Designing a minibinder against a MEKHLA domain-containing protein

The target is a MEKHLA domain-containing protein, and the starting design is a helical minibinder of 92 residues. All structures and binding effects described here are computed, and none comes from a measurement.

Target sequence: MEASRPSARSAPDLRTDRDYFALLTGSHARVVGTPLVPEGRDAAWLYEEAPYPVLAHDGAADPCFVYANRAAQTCFEYGWDEFVGLPSRLSAEAPERADRQRLLDAVTRDGFIRDYRGIRIAKSGRRFWIENGTVWNLVDASGVVRGQAATFSGWTDI

Starting design: SKSPIEIELDKLDQMALPFASKYGLQIKRMEDREAKKKFVAEKMREQLSIYFGGPGNISGFSPEAIEELREFLKRVVGFSDEEVEEVLRELQ

The binder's first helix makes much of the contact. Its Asp13 forms salt bridges with target Arg97 and Arg100, its Ala16 and Leu17 rest against target Leu104, and its Ser21 reaches Asn137 and Gln148 on the target's strands. The second helix meets the target loop around Ala61, along with target Arg89. The third lies against the target helix bearing Arg97, Arg100 and Leu104. Each round mutates the reference, meaning the best design so far, and compares the result with it.

Round 1. The E46K variant is predicted to bind less strongly than the reference. Binder Glu46, on the second helix, rests against target Ala61, whereas lysine finds no lasting partner. Losing that contact may explain the drop, although reversing the charge could also matter. The starting design remains the reference.

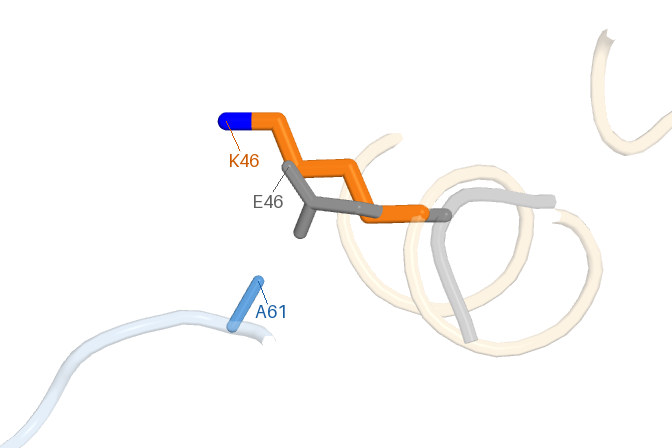
E46K beside target Ala61, with the old side chain in gray, the new one in orange and the target's residues in blue. Each close-up shows one of several predicted models, with close polar atoms joined by dashes; the text follows the consensus of the predictions, so the two can differ.

Round 2. R29K makes no appreciable difference to predicted binding. Position 29 is on the binder's first helix, and neither arginine nor lysine holds a steady contact with the target in this comparison. The swap also preserves the positive charge, so little changes chemically. Arg29 stays.

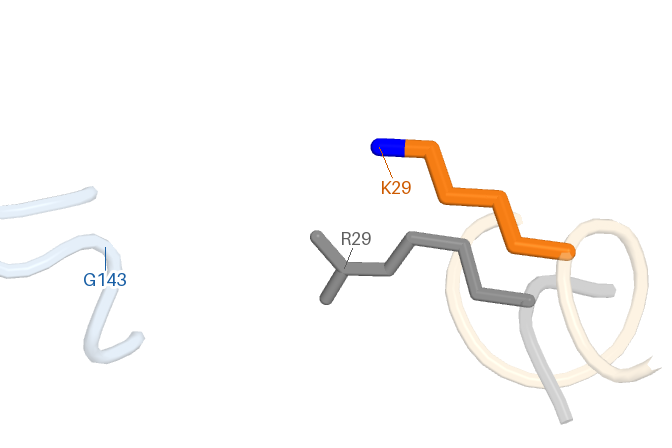
R29K, shown with target Gly143.

Round 3. Once I50T is introduced, the binder is expected to be much weaker. Ile50, on its second helix, nestles against target Ala61, Asp62 and Arg89. The threonine variant cannot be placed on the target with confidence, so its contacts are unknown. Threonine is branched like isoleucine but smaller and polar, which suggests that this site depends on nonpolar bulk. The mutation is discarded.

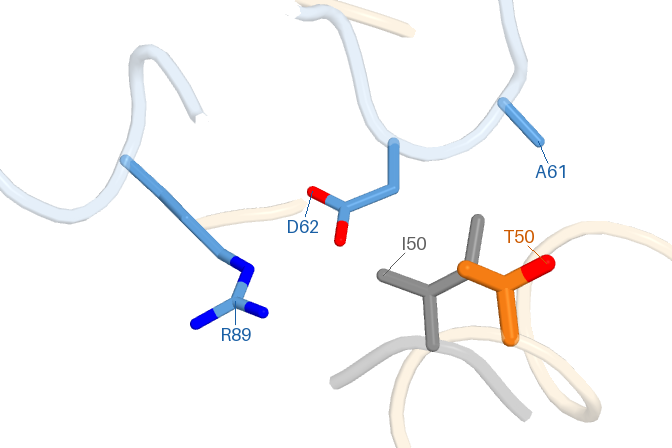
I50T among target Ala61, Asp62 and Arg89.

Round 4. I5D+Q14M is a probable improvement in modelled binding. Both positions are on the binder's first helix, and position 5 stays clear of the target before and after. Gln14 touches target Ala94, while Met14 spreads over both Glu93 and Ala94, and binder Asp10 now meets Ala94 too. A flexible, nonpolar methionine plausibly fits this loop well, but neither mutation is tested alone, so the credit belongs to the pair. Both enter the reference.

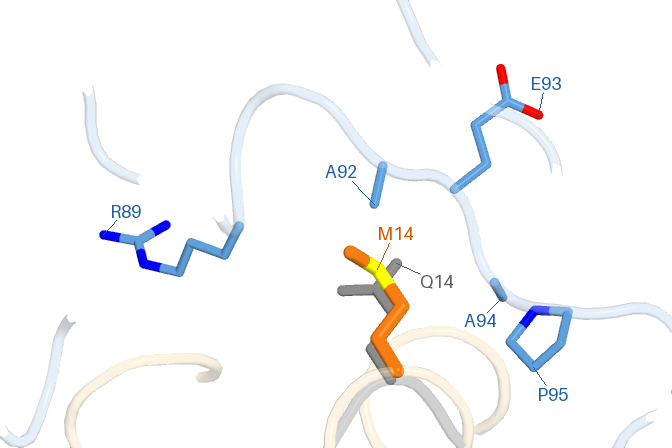
Q14M near target Arg89 and the loop from Ala92 to Pro95.

Round 5. The R75Y mutation seems to hurt predicted binding. Arg75, on the binder's third helix, only brushes target Gln101 and Asp105. Tyrosine keeps neither contact, and binder Asp13 stops packing against target Arg97. A long, positive side chain may suit the neighborhood of an aspartate better than a neutral ring does, even when the contact is light. Arg75 is retained.

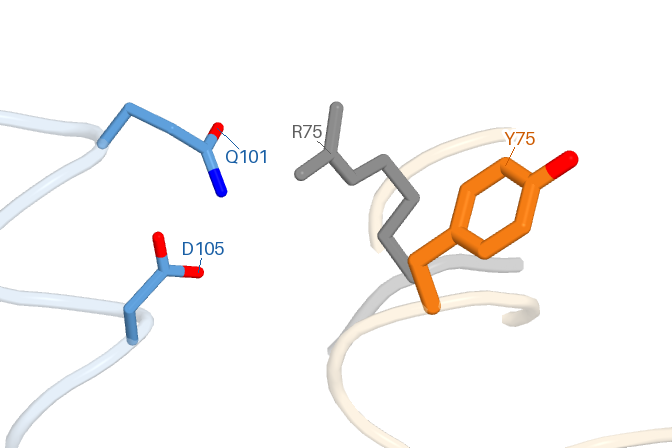
R75Y opposite target Gln101 and Asp105.

Round 6. With the reference as the baseline, S21F raises predicted affinity. Ser21, on the binder's first helix, touches target Ile113 and hydrogen bonds to target Gln148. Phenylalanine gives up that bond but packs against target Val107, Phe112, Ile113, Val135, Trp136 and Gln148, and the backbone hydrogen bond to target Asn137 survives.

Nearby contacts shift: binder Leu17 leaves target Ile113 and Tyr116, and binder Asp13 trades packing on target Arg100 for Pro95. The likely lesson is that serine leaves a largely hydrophobic pocket underfilled, and filling it is worth more than a side-chain hydrogen bond. Phe21 is carried forward.

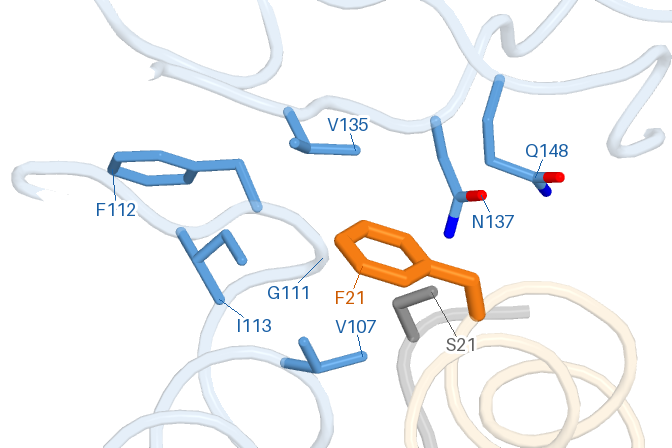
S21F surrounded by target Val107, Phe112, Ile113, Val135 and Gln148.

Round 7. The E68F variant appears, in the prediction, to bind about as strongly as the reference. Glu68, on the binder's third helix, forms salt bridges with target Arg97 and Arg100, while phenylalanine simply leans on Arg100. Meanwhile binder Asp10 gains a salt bridge to target Arg97, and binder Leu17 reaches target Val107. These gains might offset the loss, or the original bridges might contribute little. Glu68 stays.

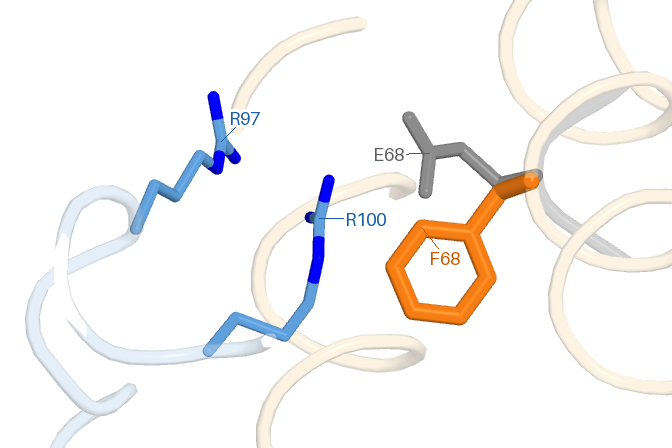
E68F facing target Arg97 and Arg100.

Round 8. E68W leaves computed binding essentially where it is. Tryptophan loses the salt bridges that binder Glu68 makes to target Arg97 and Arg100, and forms no stable contact in their place. Since nothing visibly compensates this time, the simpler reading of both rounds is that these bridges add little, perhaps because binder Asp13 already pairs with the same arginines. The reference is unchanged.

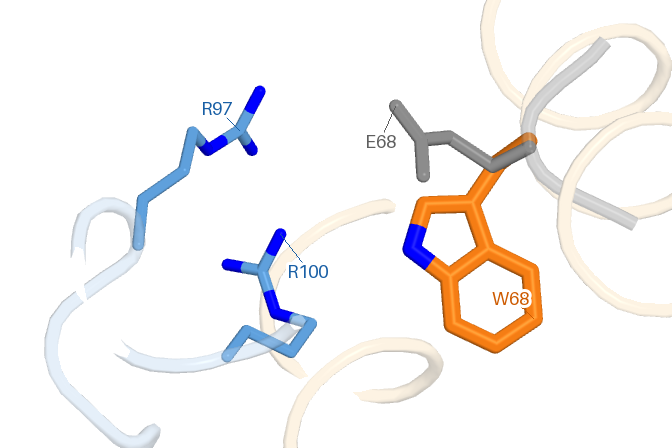
E68W, shown with target Arg97 and Arg100.

Round 9. With K28S introduced, the binder is predicted to be neither tighter nor weaker. Lys28, on its first helix, grazes target Thr108 and Arg109, and the shorter serine engages neither. A flexible side chain making so light a contact probably has little to lose. S28 is not adopted, and the binder keeps Lys28.

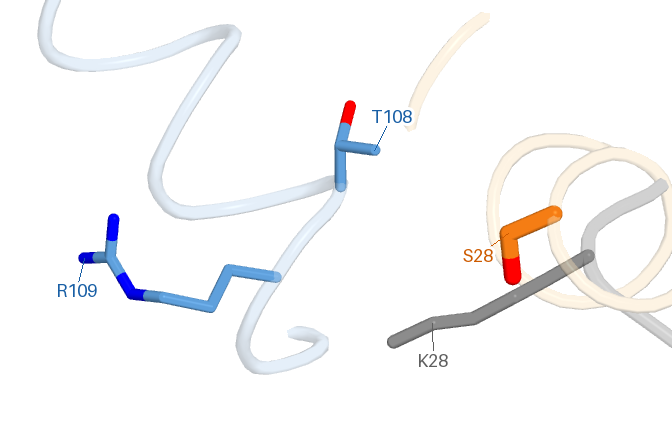
K28S near target Thr108 and Arg109.

Round 10. A16V+I50L is a probable wash for predicted binding. On the binder's first helix, valine touches target Leu104 just as alanine does. On the second, Leu50 keeps the contact with target Asp62 but loses those with Ala61 and Arg89. Leucine retains the size and nonpolar character that threonine lacks, which may be why it is tolerated, though opposing effects of the two mutations cannot be excluded. Neither is kept.

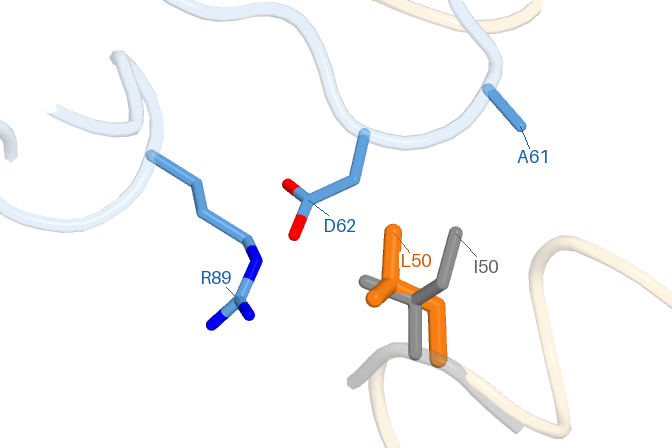
I50L beside target Ala61, Asp62 and Arg89.

Round 11. The P18W mutation is predicted to help. Pro18, on the binder's first helix, has no steady contact with the target, whereas tryptophan reaches His57, Val135 and Gln148 on the target's strands. Along the same helix, binder Leu9 now meets target Arg97, binder Met14 meets target Pro95, and binder Asp13 shifts its packing from target Pro95 back to Arg100.

The large ring probably extends the patch begun by binder Phe21, which also touches target Val135 and Gln148. Removing a proline may additionally steady the helix, and this round cannot separate the two effects. Trp18 joins the reference.

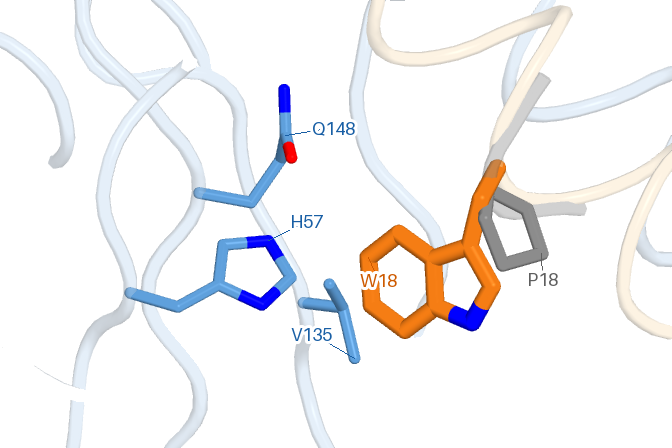
P18W against target His57, Val135 and Gln148.

Round 12. Relative to the reference, K22W sharply lowers predicted affinity. Lys22, on the binder's first helix, lies against target Ala61 and Pro63. Tryptophan instead contacts target Asp58, Gly59 and Gly147, and hydrogen bonds to the Gly59 backbone. At the same time, binder Trp18 loses target Val135 and binder Phe21 loses target Trp136. Another bulky ring seems to disturb its well-placed neighbors, so new contacts alone do not make a mutation useful. Lys22 stays.

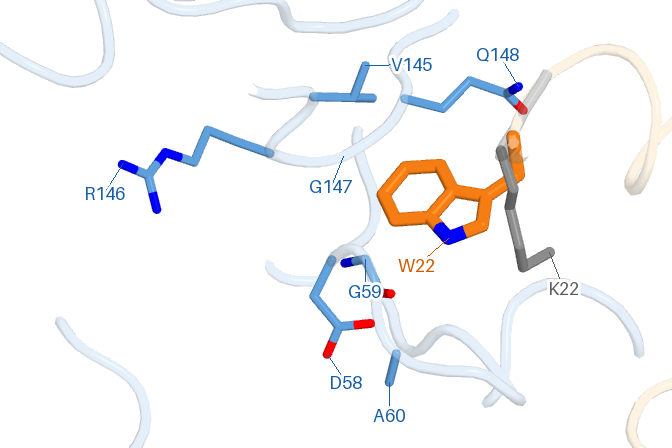
K22W near target Asp58, Gly59, Ala60 and Gly147.

Round 13. The R29L variant is expected to bind about as well as the reference. In the current model, Arg29 on the binder's first helix donates a hydrogen bond to the backbone of target Gly143. Leucine cannot do so and makes no lasting contact. Together with round 2, this suggests that the bond is incidental and the position permissive. The reference stands.

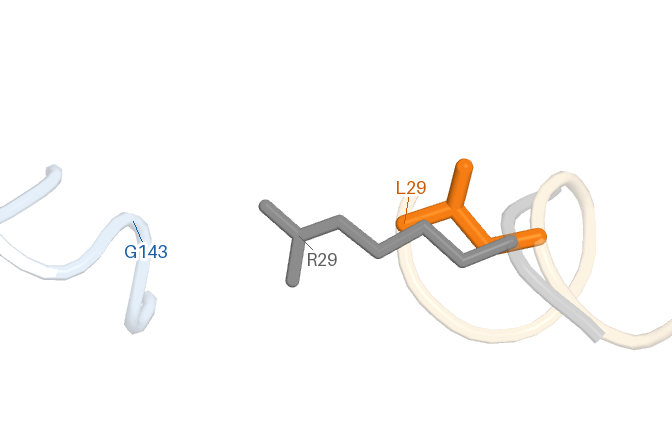
R29L, shown with target Gly143.

Round 14. F21L makes the binder worse at engaging the target, according to the prediction. Leucine still touches target Val107, Ile113, Val135 and Gln148, and both packs against and keeps the backbone bond to target Asn137. However, it no longer reaches target Phe112 or Trp136. Binder Leu17 returns to target Ile113 and Tyr116, while binder Lys22 leaves target Ala61 and Pro63 for the Gly59 backbone. Hydrophobicity alone appears insufficient, with the broader phenyl ring filling the pocket better. Phe21 is retained.

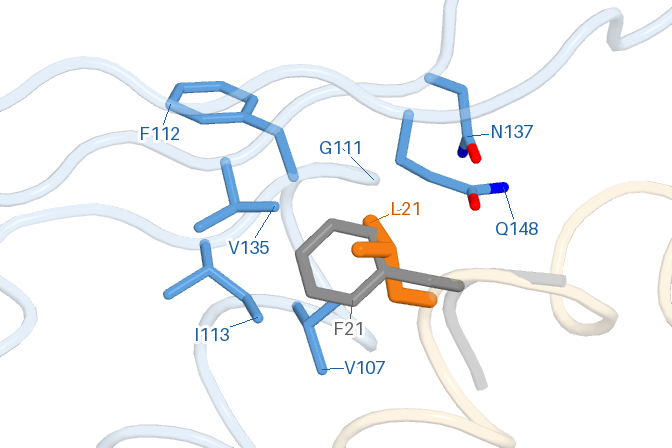
F21L among target Val107, Phe112, Ile113, Val135 and Asn137.

Round 15. Once I50R is made, the modelled binder becomes far weaker. Arginine still touches target Ala61 and Asp62 but loses target Arg89. Binder Tyr51 also loses Arg89, and binder Lys22 loses target Ala61. Although an aspartate is nearby, no salt bridge appears, and repulsion from target Arg89 is a plausible cost. The poor results with both threonine and arginine point to a nonpolar site, and Ile50 stays.

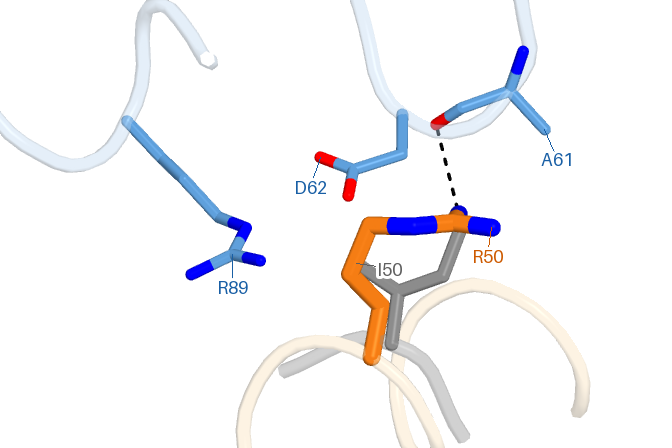
I50R with target Ala61, Asp62 and Arg89.

Round 16. Q47A is a probable impairment of computed binding, and a large one. Gln47, on the binder's second helix, hydrogen bonds to the backbone of target Ala61, which the alanine side chain cannot do. Binder Met14 also slides from target Pro95 to Ala92, and binder Lys22 exchanges target Pro63 for a bond to the Gly59 backbone. Unlike the bond at binder position 29, this one seems to help hold the interface in register. Gln47 is kept.

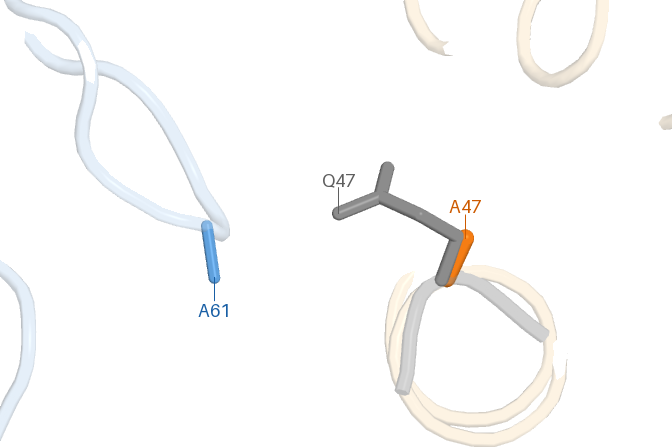
Q47A next to target Ala61.

Round 17. The M14L+F21L combination is predicted to hurt. Binder Leu14 touches target Glu93 and Ala94, where methionine touches Ala94 and Pro95. Binder Leu21 keeps the backbone bond to target Asn137 but loses target Phe112, Ile113 and Trp136, and binder Leu17 and Lys22 shift much as in round 14. F21L alone is already unfavorable and could account for the result, so the effect of M14L remains unresolved. Neither mutation is carried forward.

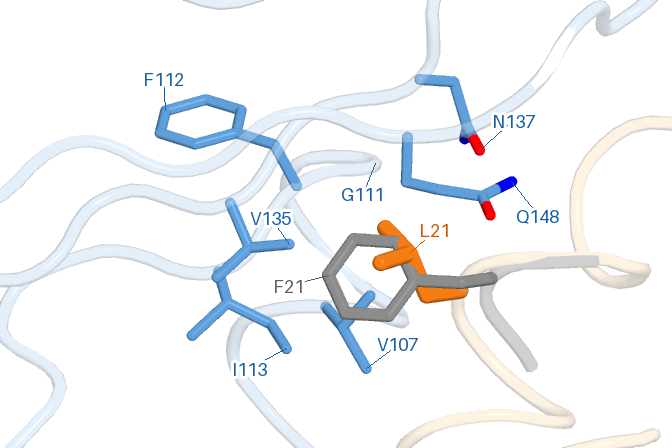
F21L from the double mutant, with target Val107, Phe112, Ile113, Val135 and Gln148.

Round 18. Taking the reference as the baseline, K28E leaves predicted affinity about level. Binder Lys28 here hydrogen bonds to the backbone of target Thr108, while glutamate makes no steady contact, even with the positive target Arg109 nearby. Neither shortening the side chain in round 9 nor reversing its charge has a clear effect, so this position probably contributes little. Lys28 remains.

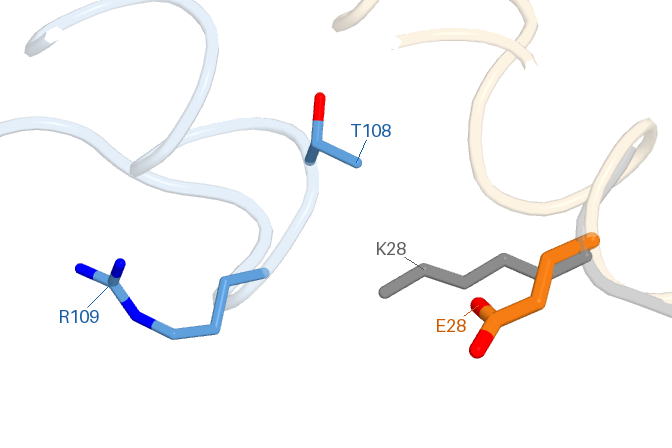
K28E near target Thr108 and Arg109.

The best design overall is the reference established in round 11, carrying I5D+Q14M+P18W+S21F. It is predicted to bind far better than the starting design, and its interface is modelled with confidence.

Final design: SKSPDEIELDKLDMMALWFAFKYGLQIKRMEDREAKKKFVAEKMREQLSIYFGGPGNISGFSPEAIEELREFLKRVVGFSDEEVEEVLRELQ

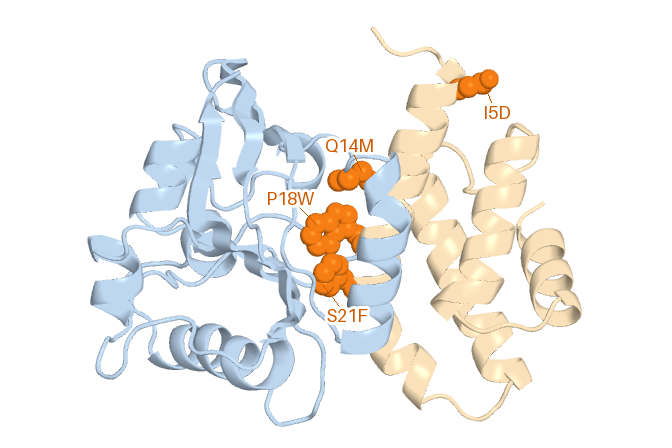
The whole final complex, with the target in pale blue, the binder in pale orange and the side chains that differ from the start as orange spheres.

The predictions favor a binder that presents aromatic side chains from its first helix to the target's strands. Phenylalanine at binder position 21 fills the pocket around target Val107, Phe112, Ile113, Val135 and Trp136 better than serine or leucine, and tryptophan at binder position 18 covers target His57, Val135 and Gln148. Methionine at binder position 14 sits on the target's Ala94 loop, although its benefit is seen only together with I5D.

On the second helix, the predictions favor a hydrogen-bonding glutamine at position 47 for the backbone of target Ala61, and a nonpolar side chain the size of isoleucine at position 50. Glutamate is preferred to lysine at binder position 46, and arginine to tyrosine at position 75 on the third helix. Binder positions 28, 29 and 68 tolerate the substitutions tried, despite the polar contacts they can make. The mutations to avoid are those that shrink Phe21, crowd it and Trp18 with a bulky ring at position 22, remove the Gln47 side chain, or put a small polar or positively charged residue at position 50.